User: A tryptophan on one of its strands stands out in this site on a bacterial acyloxyacyl hydrolase. How does my 75-residue minibinder sit against it?

Target: MRANTRKAALIGILLAIMETLSTAPSAMAEEKKNWAVTVYGAVQTRSDLWGTFYNPDFDSSYHFLAVAISRRVWSLTRHIDWEVEGQAVKHFGDQNHWEFNALLLARWRTFPWDSYLDTSFAVGNGLSYATRTPLIEEIQHDKTHQFLDYMLVELAFSLPEQPRWSLVLRLHHRSGVYGLFNGVHGASNALGAGLKYHF

Starting binder: NLQAKVLYYFLKFFILNLLYQYVYEKKKKAEEDGDDDVDELEEILEILEKEISETFVKLVVSLVEFIEEERRRRQ

This is the structural model for those sequences.
Amino acid sequence: MRANTRKAALIGILLAIMETLSTAPSAMAEEKKNWAVTVYGAVQTRSDLWGTFYNPDFDSSYHFLAVAISRRVWSLTRHIDWEVEGQAVKHFGDQNHWEFNALLLARWRTFPWDSYLDTSFAVGNGLSYATRTPLIEEIQHDKTHQFLDYMLVELAFSLPEQPRWSLVLRLHHRSGVYGLFNGVHGASNALGAGLKYHF
Amino acid sequence: NLQAKVLYYFLKFFILNLLYQYVYEKKKKAEEDGDDDVDELEEILEILEKEISETFVKLVVSLVEFIEEERRRRQ
Repeated sequence: MRANTRKAALIGILLAIMETLSTAPSAMAEEKKNWAVTVYGAVQTRSDLWGTFYNPDFDSSYHFLAVAISRRVWSLTRHIDWEVEGQAVKHFGDQNHWEFNALLLARWRTFPWDSYLDTSFAVGNGLSYATRTPLIEEIQHDKTHQFLDYMLVELAFSLPEQPRWSLVLRLHHRSGVYGLFNGVHGASNALGAGLKYHF
Repeated sequence: NLQAKVLYYFLKFFILNLLYQYVYEKKKKAEEDGDDDVDELEEILEILEKEISETFVKLVVSLVEFIEEERRRRQ
């Protein structure tokens, strides 16, 4: 009974957020550059996904640099943009491989404090290809795969007087939890920071 | 609105995957500790797998519908 109540509450909260976002006004959006390049560095954690949010166990033996190119492709409202992004990731340290990611992002752009610090928040879903099975995933899990699901969370901050530049913070997540990768539970999590340039 | 439908399934897919990871990690810990609730957690994972699969299909379908609508508008 309690598990069913929590499921219903989570679904209800999601639906309420969706309904609220769908009714937001879309007027008065500033014209923005549609393309961006992001360069970011990250450190893998040994924490699971949830532990990475609240108590990350960083392992600096596993770190990477990434370059991402993205484009705003649609706007739902003045608050919500859709973006597509491709990434090339070079892993260093105890694992030495390339990773290529492609994803769709939904970005919320309007916060009450934007006149002081222009803020946006994005979540992404996509696919990840690693040129070999990542060692950190092999150490922590029974099975992993070169192709996995990709999820991204990004916070982006810009000074209003420098709108082309953003500081970004990213949670970078690969896992084999979904049906394209049945029976594969390999997963890895990284936290990173970098700069985004809009053009 | 097709974009709102896409956003709904996009967020649902994201949230369901987060929840799956949480329950999976709970099941792994229960197996290691010998807890009695492993079977219940496994049942929850089976439900989530079905929901994730259904939501993925709906996301793809709604995205295709939206893209086709955008093609018509560009004419």

Model: That is target W82. The binder's first helix runs past it and across the strands toward target W50, while its second helix meets target W74 and Y178. All structures and binding changes here are computed, not measured. Each design is compared with its parent, the best so far.

User: What do Q3N, L7I, Y22W and F66I do?

Model: Predicted binding is greatly reduced. The original residues touch target L76, W82, W50 and W74, but the variant has no reliable placement, so the cause is unclear.

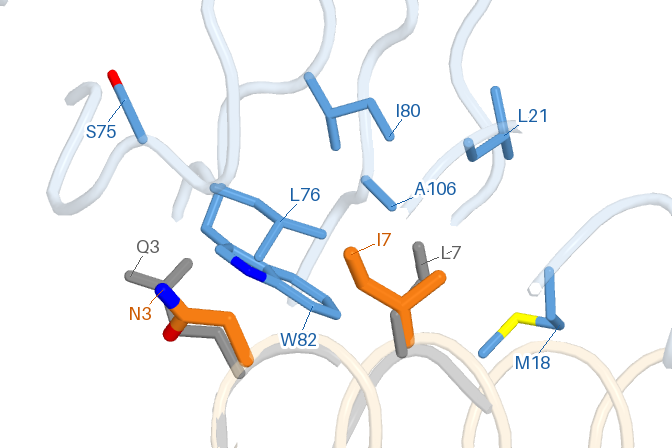
Q3N and L7I on the parent's pose near target L76 and W82, with old side chains gray, new ones orange and target residues blue. In every panel, a dashed line is a polar contact in that particular model; the discussion ignores those that don't recur across predictions.

User: And Q3E, Y20D, Y22F and F56K?

Model: Predicted affinity decreases. E3 loses glutamine's hydrogen bonds to target S75, L76 and W82, and D20 loses its bond to target H185. F22 still meets target W50. K56 trades packing on target Y178 for a salt bridge to target D149, apparently too little compensation.

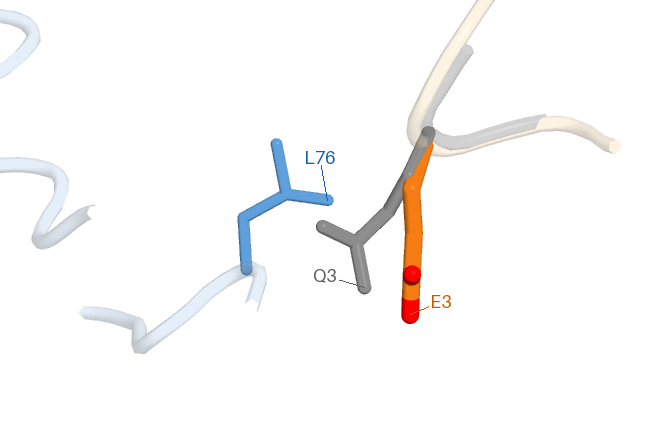
Q3E beside target L76.

User: What about N17R with Q21E?

Model: Predicted binding is improved, making this the parent. N17 touches only target M151, whereas the longer, positive R17 also reaches target Y178 and forms a salt bridge with target D149. E21 stays against target L49 but loses the hydrogen bond to target S175. The charge pair is a plausible cause, though neither substitution is isolated.

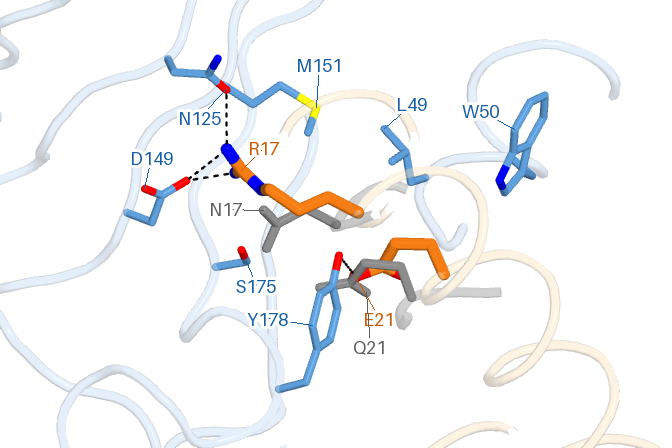
N17R and Q21E near target L49, D149 and M151.

User: Suppose I make Q3N, L7V, E70G and R74Q.

Model: That is expected to be a much weaker binder. The shorter N3 loses glutamine's hydrogen bonds, and V7 no longer reaches target L76. Positions 70 and 74 lose only glancing contact with target W74, though glycine may also loosen the helix.

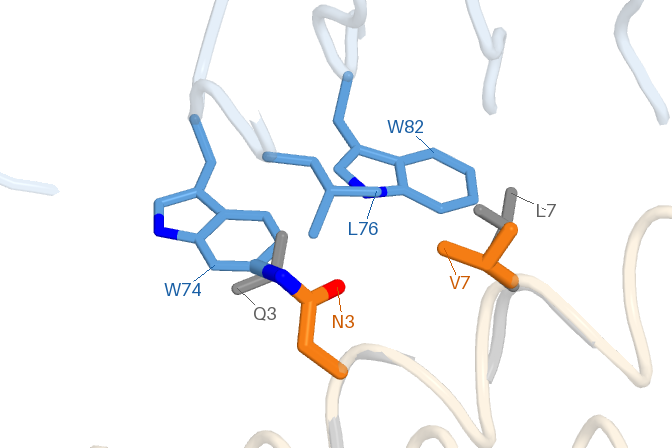
Q3N and L7V near target L76 and W82.

User: How about F10I, F14L, R17L and R74M?

Model: They are predicted to be very harmful, and no dependable pose emerges. In the parent, F10 and F14 cover the target's strands around V123 and G124. Losing both rings and the R17 salt bridge probably removes too much support.

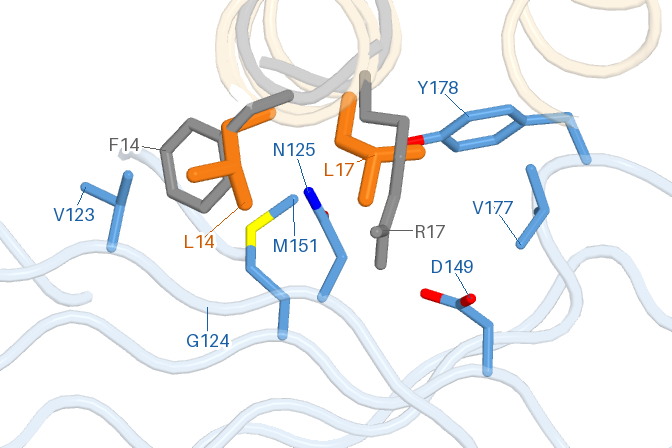
R17L and F14L on the parent's pose near target V123, D149 and M151.

User: And Q3L, L11Y, E21M and E49M?

Model: Predicted binding is reduced. L3 touches target W74, L76 and W82 but cannot make glutamine's hydrogen bonds, and Y11 finds no lasting partner. M21 leaves target L49 for D48, W50 and Y178, while M49 adds target L180. Extra hydrophobic contact evidently guarantees nothing.

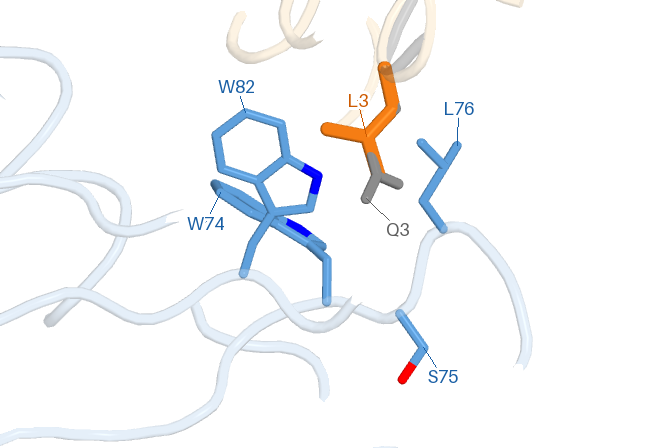
Q3L among target W74, L76 and W82.

User: What if L11Y comes with F14E?

Model: Predicted affinity decreases sharply. Y11 now rests on target A106 and V123. E14 hydrogen-bonds to target N125 but loses the ring's contact with target G124 and V153. Placing a charge on this largely nonpolar patch is probably costly.

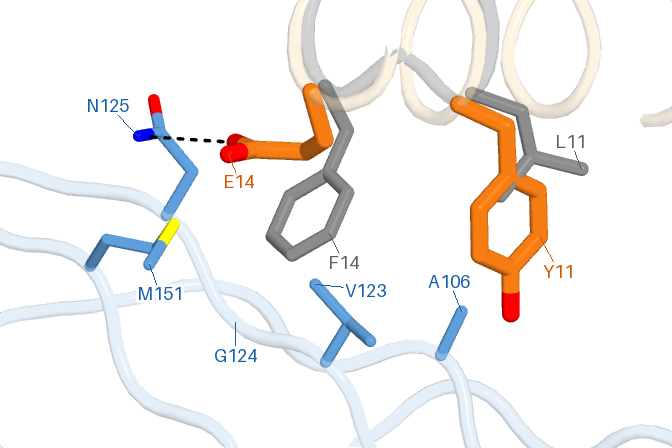
F14E and L11Y near target A106, V123 and N125.

User: What happens with F10L, E21K, E49R and R74E?

Model: This design is expected to be a far weaker binder. F10 spans target W82, L104 to A106, and V123 to N125, whereas L10 keeps only W82. K21 gains a salt bridge to target D48, but R49 and E74 merely graze the target. The lost ring is a likely culprit, since small residues such as target G124 leave room for a broad, flat side chain.

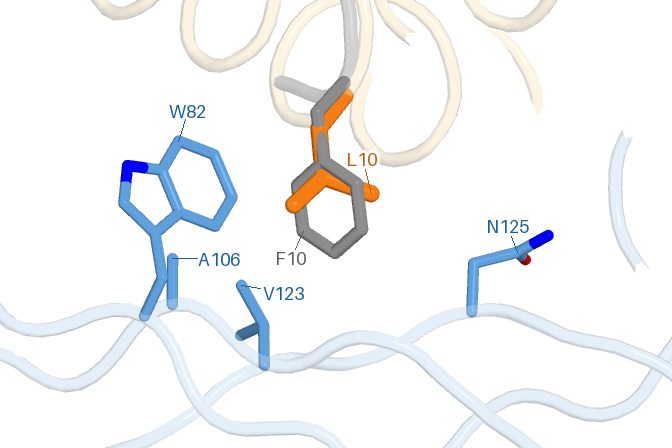
F10L near target W82, A106 and V123.

User: And S53K alone?

Model: Predicted affinity increases, so this becomes the parent. S53, on the second helix, has no persistent target contact. Lysine reaches a target loop, hydrogen-bonding to the backbone of Y178 and lying against L180, which suits its charged tip and greasy stem. Binder F13 and F56 also gain contacts with target V177 and F181, respectively.

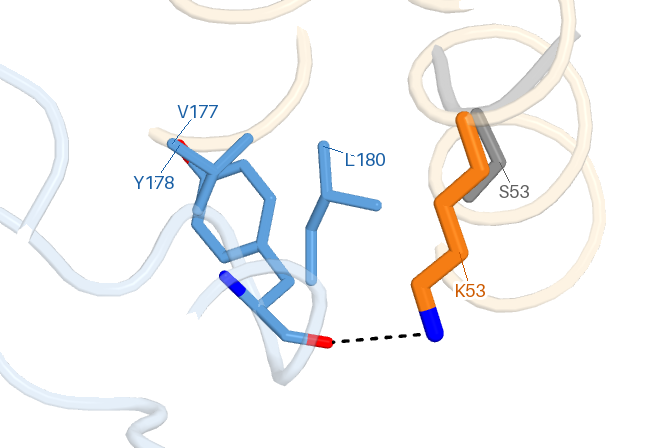
S53K beside target Y178 and L180.

User: What does I52A do?

Model: It is predicted to be harmful. Alanine still touches target Y178, but binder E21 and K53 both lose their hydrogen bonds to that residue. Isoleucine's bulk may hold the tyrosine where they can reach it.

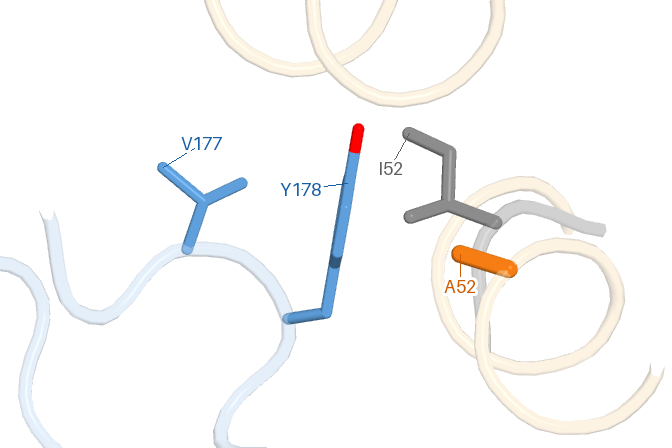
I52A beside target V177 and Y178.

User: And F10R with I52K?

Model: Predicted binding is severely reduced. Charges replace the ring on the target's strands and the isoleucine against target Y178. That probably suits neither spot, but without a trustworthy pose the new contacts are unknown.

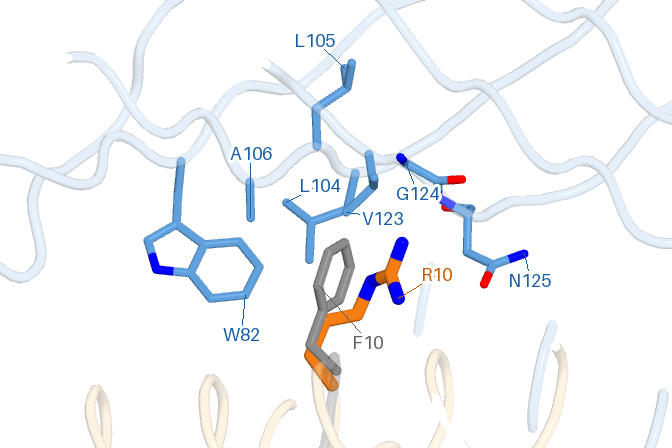
F10R near target W82, L104 and V123.

User: What about R17N and E21D?

Model: Predicted affinity decreases greatly. N17 keeps target M151 but loses the salt bridge to target D149 and a hydrogen bond to target S175. D21 bonds to target H173 instead of Y178, and binder I52 and K53 also lose their hold on that tyrosine. Reach seems to matter, even when the charge at 21 is preserved.

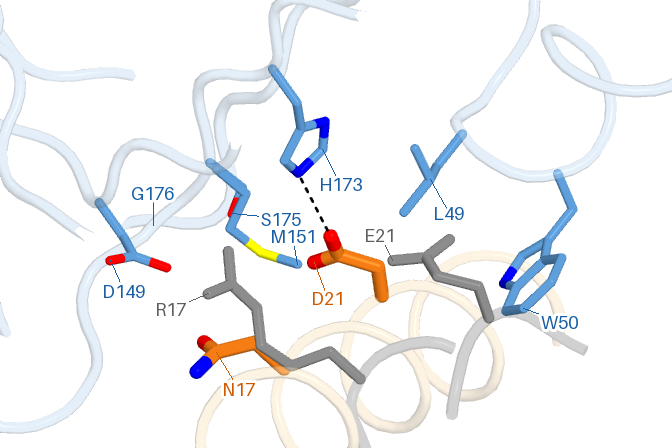
R17N and E21D near target D149, M151 and H173.

User: And E21M by itself?

Model: Expect a weaker binder, according to the prediction. Methionine keeps the packing on target L49 but loses glutamate's hydrogen bond to target Y178. Binder K53 also lets go of the loop, suggesting these contacts support each other.

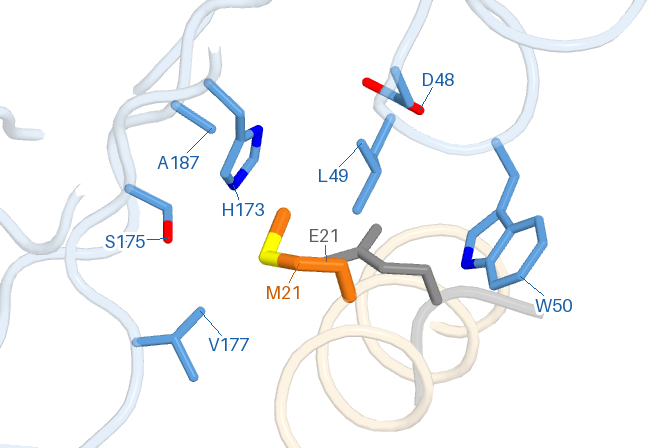
E21M near target D48, L49 and W50.

User: How do Q3F and V6D fare?

Model: The pair is predicted to be harmful. F3 touches target L21, W74 and W82 but gives up glutamine's hydrogen bonds. D6 only brushes target W82, where valine's nonpolar side chain sits against the ring. Either loss could be responsible.

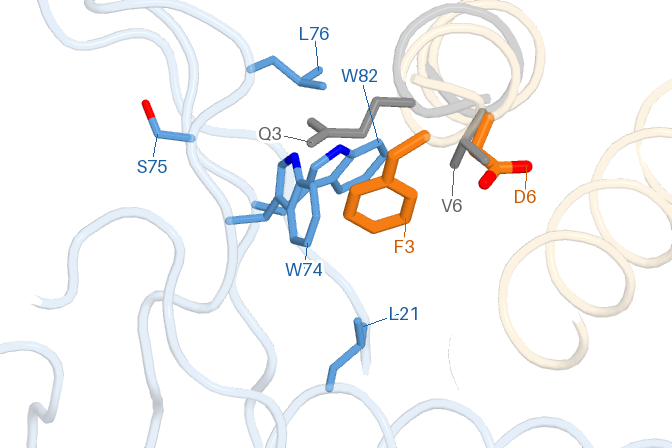
Q3F and V6D near target W74 and W82.

User: What about E21A?

Model: Predicted binding is reduced. Alanine touches target L49 and W50 but cannot hydrogen-bond to target Y178. Both a small and a long nonpolar residue fall short here, which points to glutamate's polar end.

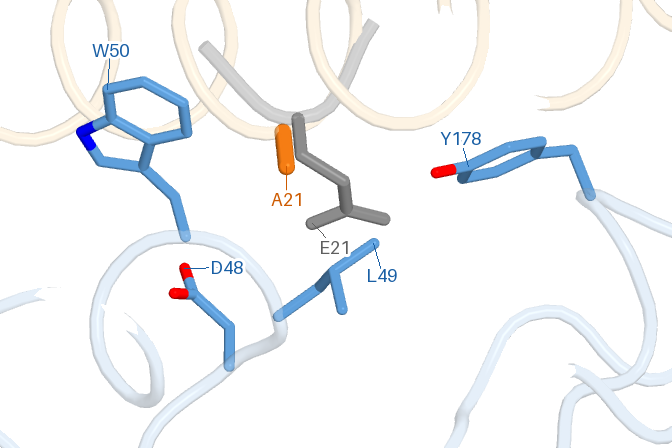
E21A near target L49, W50 and Y178.

User: And L7F, K12R, F56Y and V60I?

Model: Predicted binding is improved, and all four are kept. F7 retains leucine's contacts with target L76 and W82 and adds target I80 and A106. Y56 rests on target L180 and F181 just as F56 does, and positions 12 and 60 make no stable target contact before or after. Fuller hydrophobic packing by F7 is the likeliest explanation, though it is not tested alone.

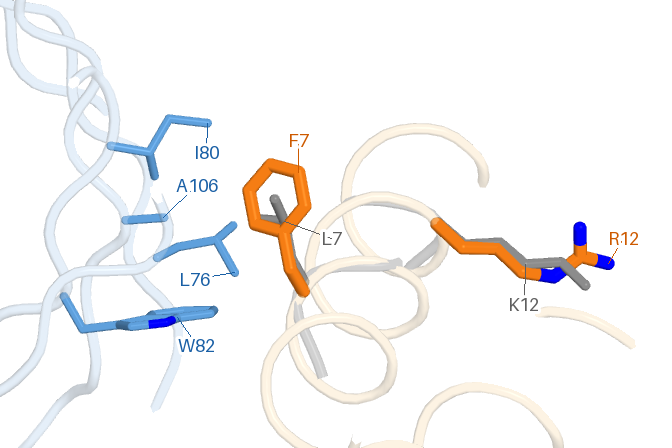
L7F and K12R, with target L76, I80, W82 and A106.

User: Which design is best overall?

Model: That last one, carrying L7F, K12R, N17R, Q21E, S53K, F56Y and V60I. It is expected to be a much stronger binder than the start, and its interface is modelled with confidence.

Final binder: NLQAKVFYYFLRFFILRLLYEYVYEKKKKAEEDGDDDVDELEEILEILEKEIKETYVKLIVSLVEFIEEERRRRQ

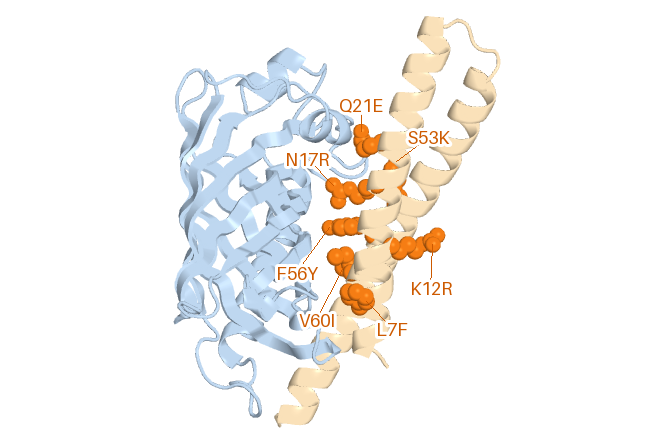
The final complex, with the target pale blue, the binder pale orange and side chains that differ from the start as orange spheres.

User: So what does this target want from a binder?

Model: The predictions favor a first helix that lays aromatic rings at 7, 10 and 14 across the hydrophobic surface from target L76 and W82 to V123 and V153. Beside them, they favor glutamine at 3 for hydrogen bonds to target L76 and W82, a nonpolar residue at 6, and arginine at 17 to pair with target D149. Much of that evidence comes from combined substitutions.

Single substitutions make the clearest case around target Y178: glutamate at 21 to bond with it, a bulky hydrophobic residue at 52 to pack against it, and lysine at 53 to reach its backbone. An aromatic residue at 56 covers target L180 and F181 nearby.

The predictions argue against charges or smaller side chains at 10 and 14, shortening 17, 21 or 52, and trading the hydrogen bonds at 3 or 21 for hydrophobic contact.